The target is a DUF2508 family protein from Acinetobacter.

Target sequence: MHAEQLSQEKYDALLNQYMQIIQNTKVVLDSEDTSSTFAEQNKAFCERINAYQDIKKISEENKQLENASHMLLAANYYLERQSKSLELGGFSDSPFCKRK

Starting nanobody, numbered sequentially along the chain: DVQLVESGGGLVQPGGSLRLSCAASGFTFSHYMMGWFRQAPGKEREFIGAIEGGDGLTFYAISEKGRFTISRDNSKNTLYLQMNSLRPEDTAVYYCAKLRGFFGWGPEDVQYWGQGTLVTVSS

Predicted complex (target, then binder):
């Protein structure tokens, strides 16, 4: 795929969209005792992972834009930290999002 | 509130089997991934495996060689660890754990720990 070059305005709009997805998952994933079922939490987690992957992609392709390098570092940190934690079970990425 | 109470530890001969139980209370058990860890004397806590809420899909540490089986009974709020073909190096305190979510299997991903149950494998 070709790298996508974005305007600052379009990058900001996509970033805000992905950040909103992440924010919406917090009540389901980050509470100490959620009312959400495991299946609902699994779906929310996969949405969060996909949003971070999308943030990584648009930021990596547009490093010259305001906030892009910062958001790339943040997304990489999140995704790499999870990957490292999962290596104990032999996974390089989350097994929870490969089920279709 | 949250309590995890392990039981079933004890002395067993090499080659033997043992089944550990973890009684859970204070949270909606079926909503959460649960795990087993162990800590041998002088060593760090070590991940054994985890089991999903709901359908009960299991995940085991890379080092685990198929001797241990994790299961759960959501109607009894109980997590189980079946250990077969036990060896002296399996001697450890075994801990039940409530995991924070889907992030990973490190000790830092544990939300609550049980008090542990001692398993001693001695010839």
């Amino acid at each position: 795929m070709h790298a996508e070059q974005l305007s600052q305005e379009k990058y900001d709009a996509l970033l805000n969209q992905y950040m909103q997805i992440i924010q919406n998952t917090k009540v389901v994933l980050d509470s100490e005792d959620t009312s959400s079922t495991f299946a609902e939490q699994n779906k929310a987690f996969c949405e969060r992972i996909n949003a971070y992957q999308d943030i990584k992609k648009i930021s990596e392709e547009n490093k010259q834009l305001e906030n892009a390098s910062h958001m790339l570092l943040a997304a990489n940190y999140y995704l790499e930290r999870q990957s490292k934690s999962l290596e104990l079970g032999g996974f390089s990425d989350s097994p929870f999002c490969k089920r279709k | 509130d949250v309590q995890l109470v392990e039981s079933g530890g004890g002395l067993v001969q090499p080659g033997g089997s043992l089944r550990l139980s973890c009684a859970a209370s204070g949270f909606t058990f079926s909503h959460y991934m649960m795990g087993w860890f162990r800590q041998a004397p002088g060593k760090e806590r070590e991940f054994i495996g985890a089991i999903e809420g709901g359908d009960g899909l299991t995940f085991y540490a890379i080092s685990e060689k198929g001797r241990f089986t994790i299961s759960r009974d959501n109607s009894k709020n109980t997590l189980y660890l079946q250990m077969n073909s036990l060896r002296p190096e399996d001697t450890a305190v075994y801990y039940c754990a409530k995991l924070r979510g889907f992030f990973g299997w490190g000790p830092e991903d544990v939300q609550y720990w049980g008090q542990g149950t001692l398993v001693t494998v001695s010839s």

Every structure and binding outcome described here is a computational prediction rather than a measurement.

## Trial 1: positions 31 and 32

Does mutating the binder's histidine 31 to glutamine and tyrosine 32 to leucine reduce its affinity?

Prediction: Yes, affinity seems to decrease, so the starting design remains the incumbent, our best so far. Both original CDR1 side chains hydrogen-bond to the backbone of a target loop, His31 at Thr34 and Ser36, Tyr32 at Glu32 and Thr34. The variant cannot be placed reliably, perhaps because it loses those bonds, though neither mutation is tested alone.

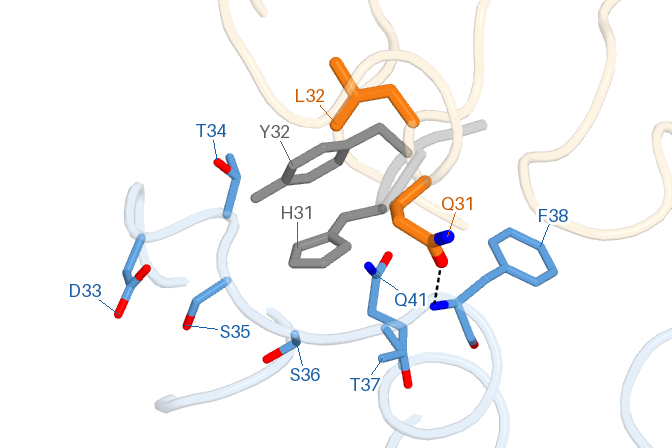
Histidine 31 to glutamine and tyrosine 32 to leucine near target Asp33, Thr34 and Ser36, with old side chains gray, new ones orange and target residues blue. Only one of the repeated predictions is pictured each time, with dashes for its possible hydrogen bonds; only those that persist from model to model count as bonds in the text.

## Trial 2: positions 103 and 105

Does changing phenylalanine 103 to glycine and tryptophan 105 to phenylalanine make a poorer binder than the incumbent?

Prediction: No, an equivalent one, and the incumbent stays. In CDR3, Phe103 rests against target Tyr78, Arg81 and Gln82, whereas glycine only grazes the surface. Phe105 keeps tryptophan's contacts with target Ser85, Leu86 and Phe96, which may help explain the tolerance.

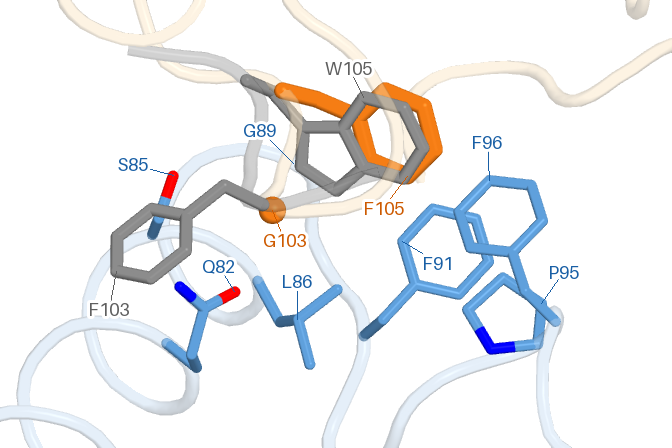
Phenylalanine 103 to glycine and tryptophan 105 to phenylalanine, near target Gln82, Leu86 and Phe96.

## Trial 3: position 101

Would ordering glycine 101 to methionine give us a better binder?

Prediction: No, a worse one, which we set aside. Gly101 in CDR3 has no consistent target contact, and the variant has no trustworthy pose. Methionine may compete for space with the binder's neighboring Phe102.

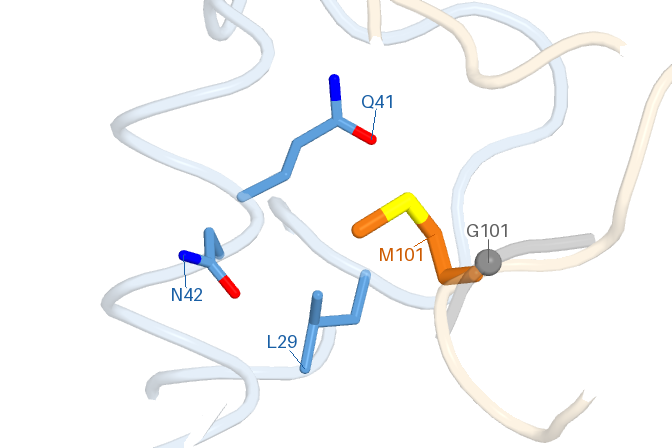
Glycine 101 to methionine, near target Leu29, Gln41 and Asn42.

## Trial 4: position 103

Would phenylalanine 103 to glycine alone leave the nanobody binding any differently?

Prediction: No, essentially no differently, and Phe103 stays. Packing against target Tyr78, Arg81 and Gln82 gives way to glancing contacts, suggesting that the ring contributes little in this design.

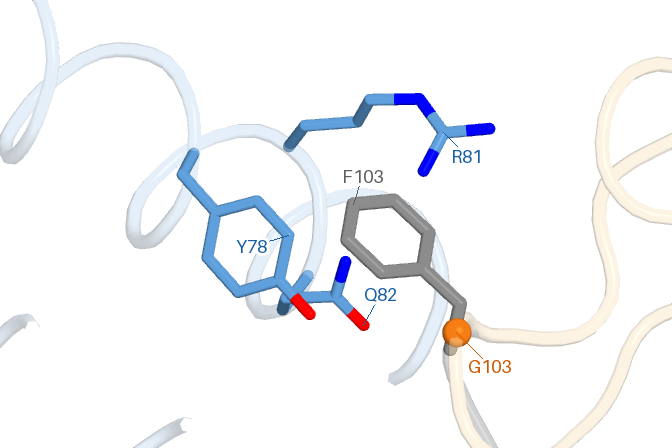
Phenylalanine 103 to glycine, beside target Tyr78, Arg81 and Gln82.

## Trial 5: position 33

Does methionine 33 to tyrosine help, hurt or make no difference?

Prediction: It hurts, so we keep methionine. This CDR1 residue lies against target Phe38 and Phe96. With tyrosine, no reliable complex emerges; a rigid ring may not fit where a flexible chain does.

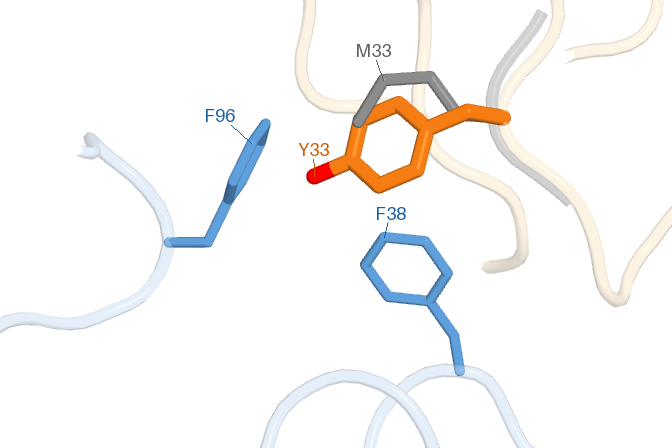
Methionine 33 to tyrosine, beside target Phe38 and Phe96.

## Trial 6: positions 101 and 102

How do glycine 101 to methionine and phenylalanine 102 to aspartate together affect binding strength?

Prediction: Binding strength increases, and this variant becomes the incumbent. Met101 takes over most of the target patch that Phe102 covered: Phe38, Gln41, Asn42, Phe45 and Phe96. Asp102 forms a salt bridge with target Arg48 and a hydrogen bond to Tyr78, despite the like charge of target Asp30 nearby.

Methionine alone fares worse, so the mutations appear to cooperate: aspartate probably frees the largely hydrophobic patch while finding polar partners of its own.

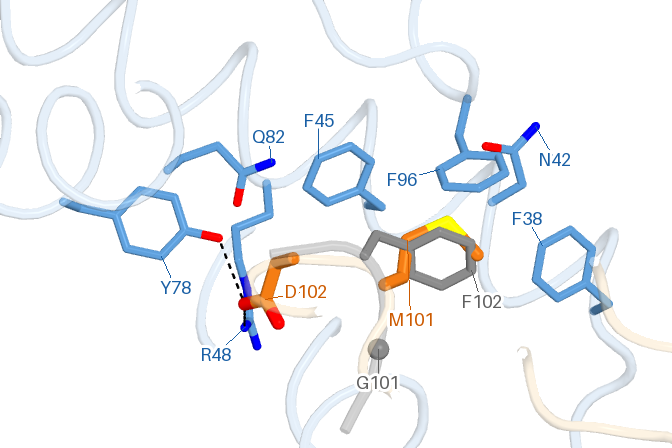
Glycine 101 to methionine and phenylalanine 102 to aspartate, among target Phe38, Phe45, Arg48 and Tyr78.

## Trial 7: position 101

Does methionine 101 to tyrosine reduce affinity for the target?

Prediction: Yes, affinity seems to fall sharply, and Met101 stays. The variant has no dependable pose. Tyrosine is plausibly too bulky for the space methionine fills among target Phe38, Phe45 and Phe96.

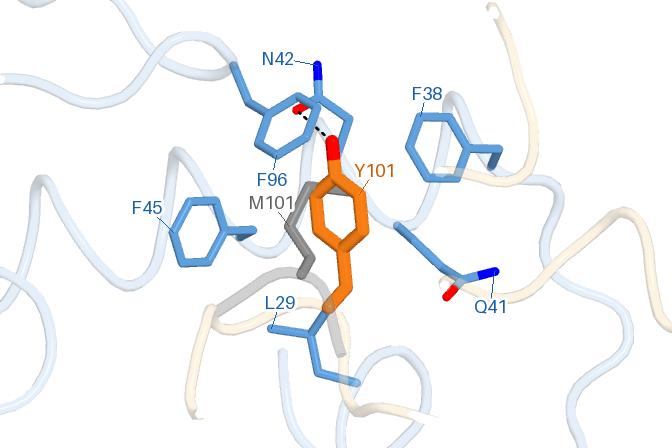
Methionine 101 to tyrosine, among target Phe38, Phe45 and Phe96.

## Trial 8: position 28

Is the threonine 28 to isoleucine variant a poorer binder than the incumbent?

Prediction: No, it is equivalent, and we retain threonine. Isoleucine loses this CDR1 residue's side-chain hydrogen bond to target Asp33 but preserves the backbone one. The hydroxyl therefore looks dispensable.

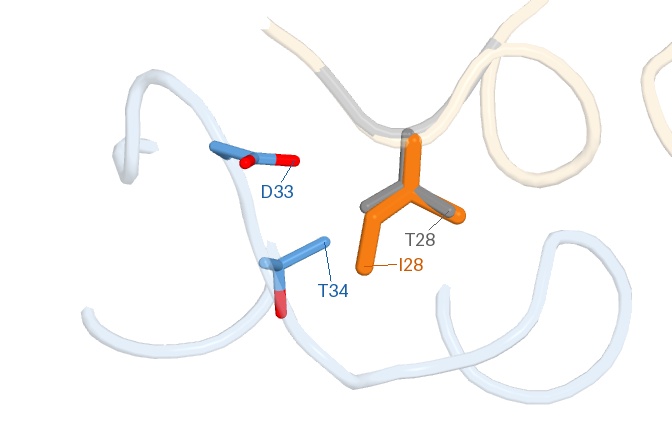
Threonine 28 to isoleucine, beside target Asp33 and Thr34.

## Trial 9: position 101

Would ordering methionine 101 to glutamine improve on the binder we have?

Prediction: No, it gives a worse binder, so methionine remains. Glutamine touches target Leu29, Phe38 and Gln41 and hydrogen-bonds to Asn42, but loses Phe45 and Phe96. Although similar in length, its polar side chain seems a poor substitute against those aromatic rings.

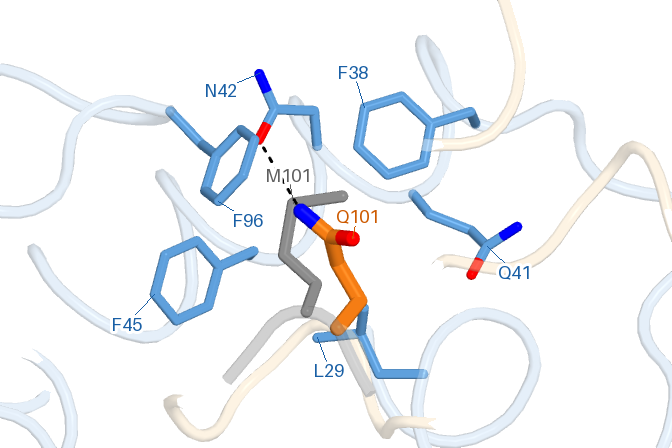
Methionine 101 to glutamine, near target Phe38, Asn42 and Phe45.

## Trial 10: position 105

Would tryptophan 105 to phenylalanine make the incumbent bind any differently?

Prediction: Yes, more weakly, and tryptophan stays. Phenylalanine keeps the backbone hydrogen bond to target Ser85 and gains Gly89, but no longer packs against Ser85 or Pro95. The binder's Arg100 also loses its salt bridge to target Asp30, and Asp102 its bond to target Tyr78. The smaller ring, tolerated in trial 2, may unsettle this version of CDR3.

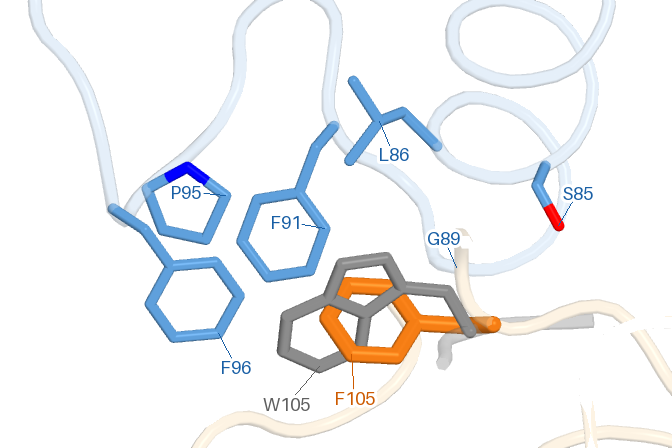
Tryptophan 105 to phenylalanine, near target Ser85, Pro95 and Phe96.

## Trial 11: position 102

How would you rate aspartate 102 to valine: helpful, harmful or neutral?

Prediction: Very harmful, so aspartate remains. The variant cannot be positioned with confidence. Valine can supply neither the salt bridge to target Arg48 nor the side-chain hydrogen bond to Tyr78, a likely reason for the drop.

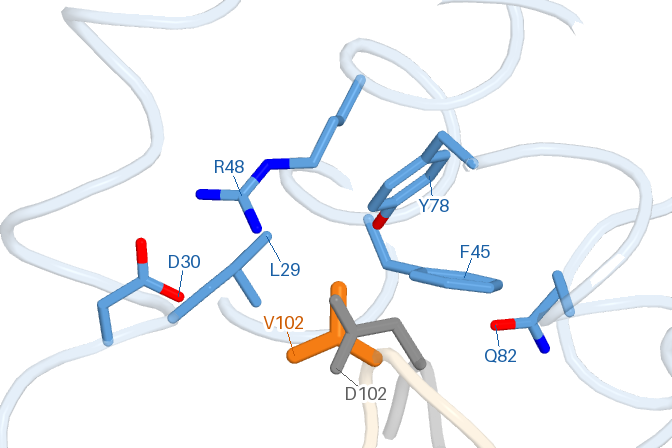
Aspartate 102 to valine, near target Phe45, Arg48 and Tyr78.

## Trial 12: position 59

What does phenylalanine 59 to tyrosine do to binding strength?

Prediction: Binding strength increases, and Tyr59 joins the incumbent. Either ring at this CDR2 position sits against target Phe91, Pro95 and Phe96. The added hydroxyl shows no new partner, so the contacts leave the gain unexplained.

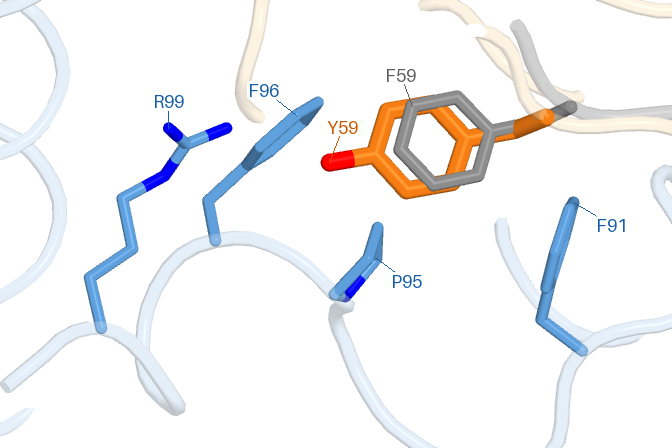
Phenylalanine 59 to tyrosine, beside target Phe91, Pro95 and Phe96.

## Trial 13: position 106

Does glycine 106 to leucine lower the binder's affinity?

Prediction: No, affinity seems to rise greatly, and we carry Leu106 forward. Glycine's backbone hydrogen bond to target Ser85 is replaced by packing against Lys84 and Ser85. Beyond CDR3, the binder's framework residue Phe47 trades target Gly89 and Phe91 for Leu88, its Ile62 regains a backbone bond to that leucine, and its Met33 returns to target Phe38. The added side chain may both cover the helix surface and seat the nanobody better.

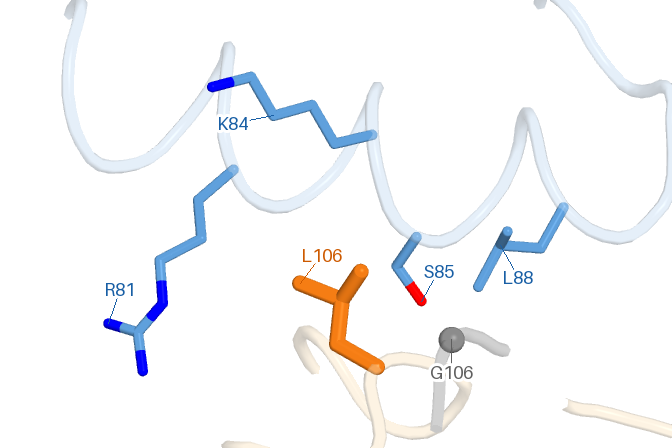
Glycine 106 to leucine, beside target Lys84, Ser85 and Leu88.

## Trial 14: position 105

Is the tryptophan 105 to histidine variant a poorer binder than the incumbent?

Prediction: Yes, a poorer one, and it is not kept. Histidine adds a hydrogen bond to the backbone of target Ser85 but gives up Leu86, Phe91 and Phe96. The polar bond apparently cannot repay the lost hydrophobic contact.

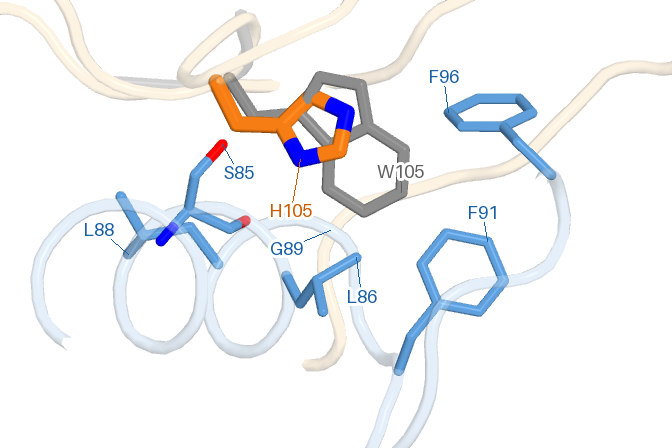
Tryptophan 105 to histidine, near target Ser85, Leu86 and Phe91.

## Trial 15: position 104

Would we get a better binder by ordering glycine 104 to isoleucine?

Prediction: No, a far worse one, so glycine stays. Gly104 in CDR3 only brushes target Ser85, whereas isoleucine bonds to it through the backbone and reaches Phe96. However, binder Phe47 and Ile62 both lose target Leu88. Glycine may permit a loop shape that a branched side chain disfavors.

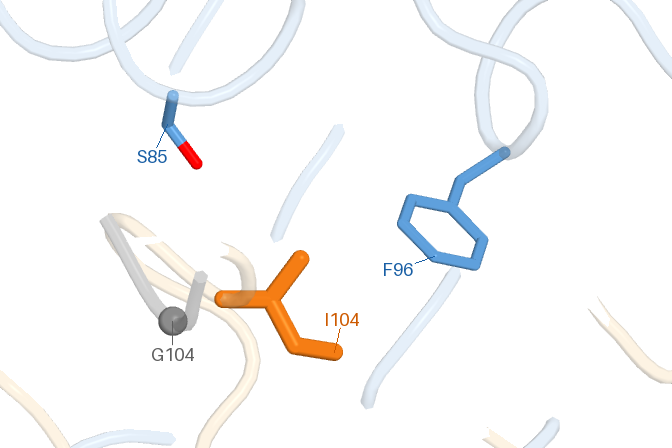
Glycine 104 to isoleucine, near target Ser85 and Phe96.

## Trial 16: positions 103 and 105

With phenylalanine 103 to histidine and tryptophan 105 to phenylalanine, would the nanobody bind any differently?

Prediction: Yes, much more weakly, and the incumbent stands. His103 loses target Tyr78, Arg81 and Gln82 and merely skims Ser85. Phe105 gains target Leu88 but loses Leu86 and Phe91. Either mutation could contribute, and this trial cannot separate them.

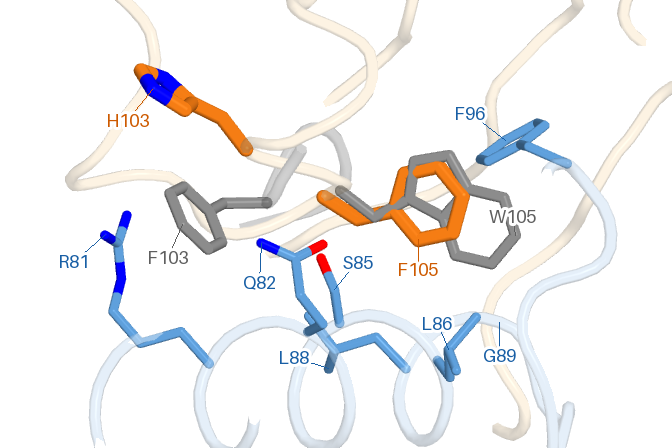
Phenylalanine 103 to histidine and tryptophan 105 to phenylalanine, near target Gln82, Ser85 and Leu86.

## Trial 17: position 102

Is aspartate 102 to alanine helpful, harmful or neutral?

Prediction: It hurts badly, and we keep aspartate. Alanine touches target Leu29 and uses its backbone to hydrogen-bond with Tyr78 and Gln82, but the salt bridge to target Arg48 disappears, as does that between binder Arg100 and target Asp30. Together with valine's result, this suggests that the negative charge matters.

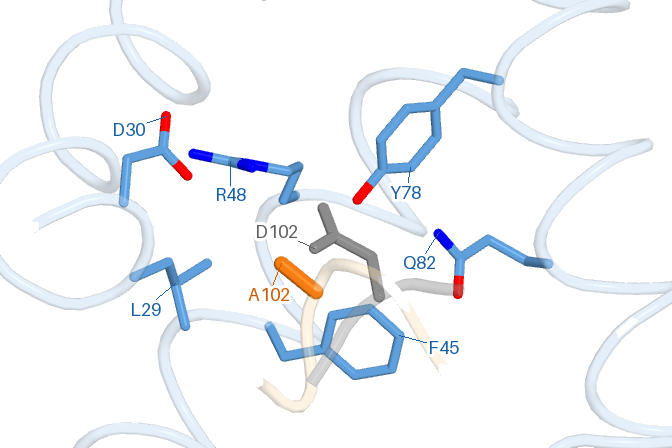
Aspartate 102 to alanine, near target Leu29, Arg48 and Tyr78.

## Trial 18: positions 59 and 105

What is the impact of tyrosine 59 to arginine plus tryptophan 105 to serine?

Prediction: Binding strength decreases steeply, and neither is adopted. Arg59 keeps target Phe91 and Phe96 but loses Pro95. Ser105 hydrogen-bonds to target Ser85 but no longer reaches Leu86, Gly89, Phe91 or Phe96. Removing both aromatic side chains probably leaves this hydrophobic surface poorly covered, though their separate costs are unknown.

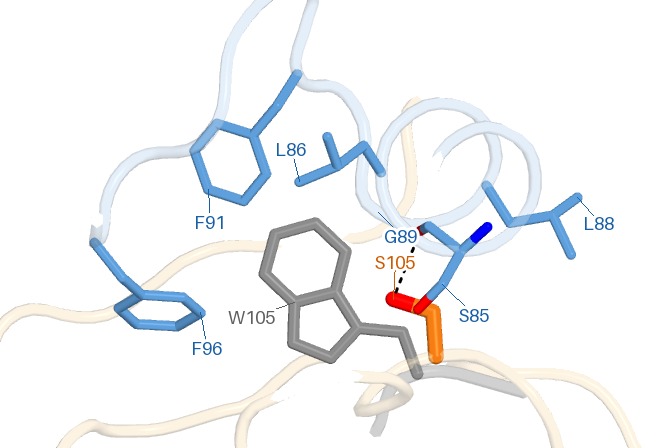
Tryptophan 105 to serine, near target Ser85, Phe91 and Phe96.

## Trial 19: position 105

Does tryptophan 105 to phenylalanine alone reduce the present incumbent's affinity?

Prediction: Yes, affinity seems to drop greatly, so tryptophan remains. Phenylalanine holds target Ser85, Gly89 and Phe91 but loses Leu86 and Phe96, while binder Ile62 loses its backbone bond to target Leu88. The smaller ring seems unable to span the patch, and this mutation could by itself account for the large loss in trial 16.

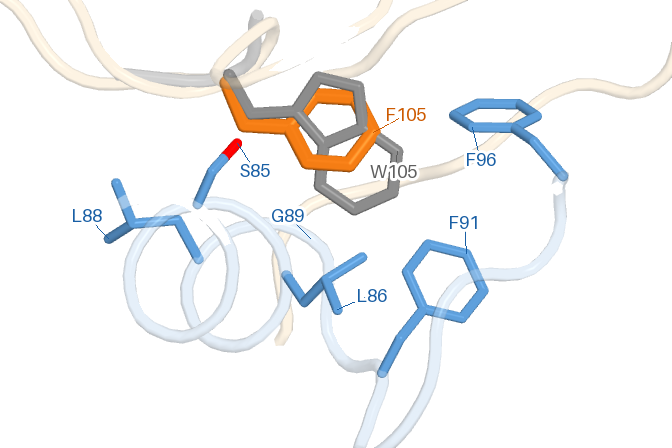
Tryptophan 105 to phenylalanine, near target Leu86, Phe91 and Phe96.

## What this target wants

The best design overall comes from trial 13 and is predicted to bind far better than the start. It carries glycine 101 to methionine, phenylalanine 102 to aspartate, phenylalanine 59 to tyrosine and glycine 106 to leucine.

Final sequence: DVQLVESGGGLVQPGGSLRLSCAASGFTFSHYMMGWFRQAPGKEREFIGAIEGGDGLTYYAISEKGRFTISRDNSKNTLYLQMNSLRPEDTAVYYCAKLRMDFGWLPEDVQYWGQGTLVTVSS

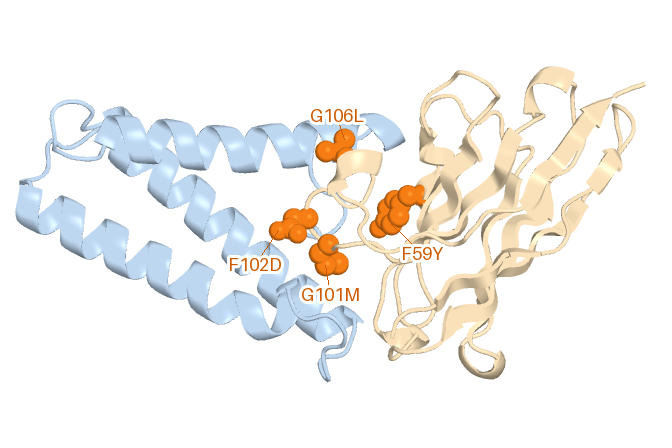
The final complex, with the target pale blue, the binder pale orange and side chains that differ from the start as orange spheres.

The predictions favor a CDR3 that pairs hydrophobic packing with a well-placed charge. They prefer flexible, nonpolar methionine at 101 against target Phe38, Phe45 and Phe96, together with aspartate at 102 facing target Arg48 and Tyr78. Position 105 does best with tryptophan spanning target Leu86, Phe91 and Phe96, and position 106 with leucine against target Lys84 and Ser85.

Outside CDR3, they favor tyrosine at binder position 59, methionine at 33, and the His31 and Tyr32 pair that hydrogen-bonds to the target's loop backbone. The binder's Thr28 hydroxyl appears less important, as does its Phe103 ring, at least in the starting design.

The predictions argue against tyrosine at 33 or 101, glutamine at 101, methionine at 101 beside Phe102, small nonpolar residues at 102, isoleucine in place of Gly104, and smaller side chains at 105 once Met101 and Asp102 are present. Where a variant trades packing on this target's aromatic rings for an extra hydrogen bond, its predicted binding is weaker.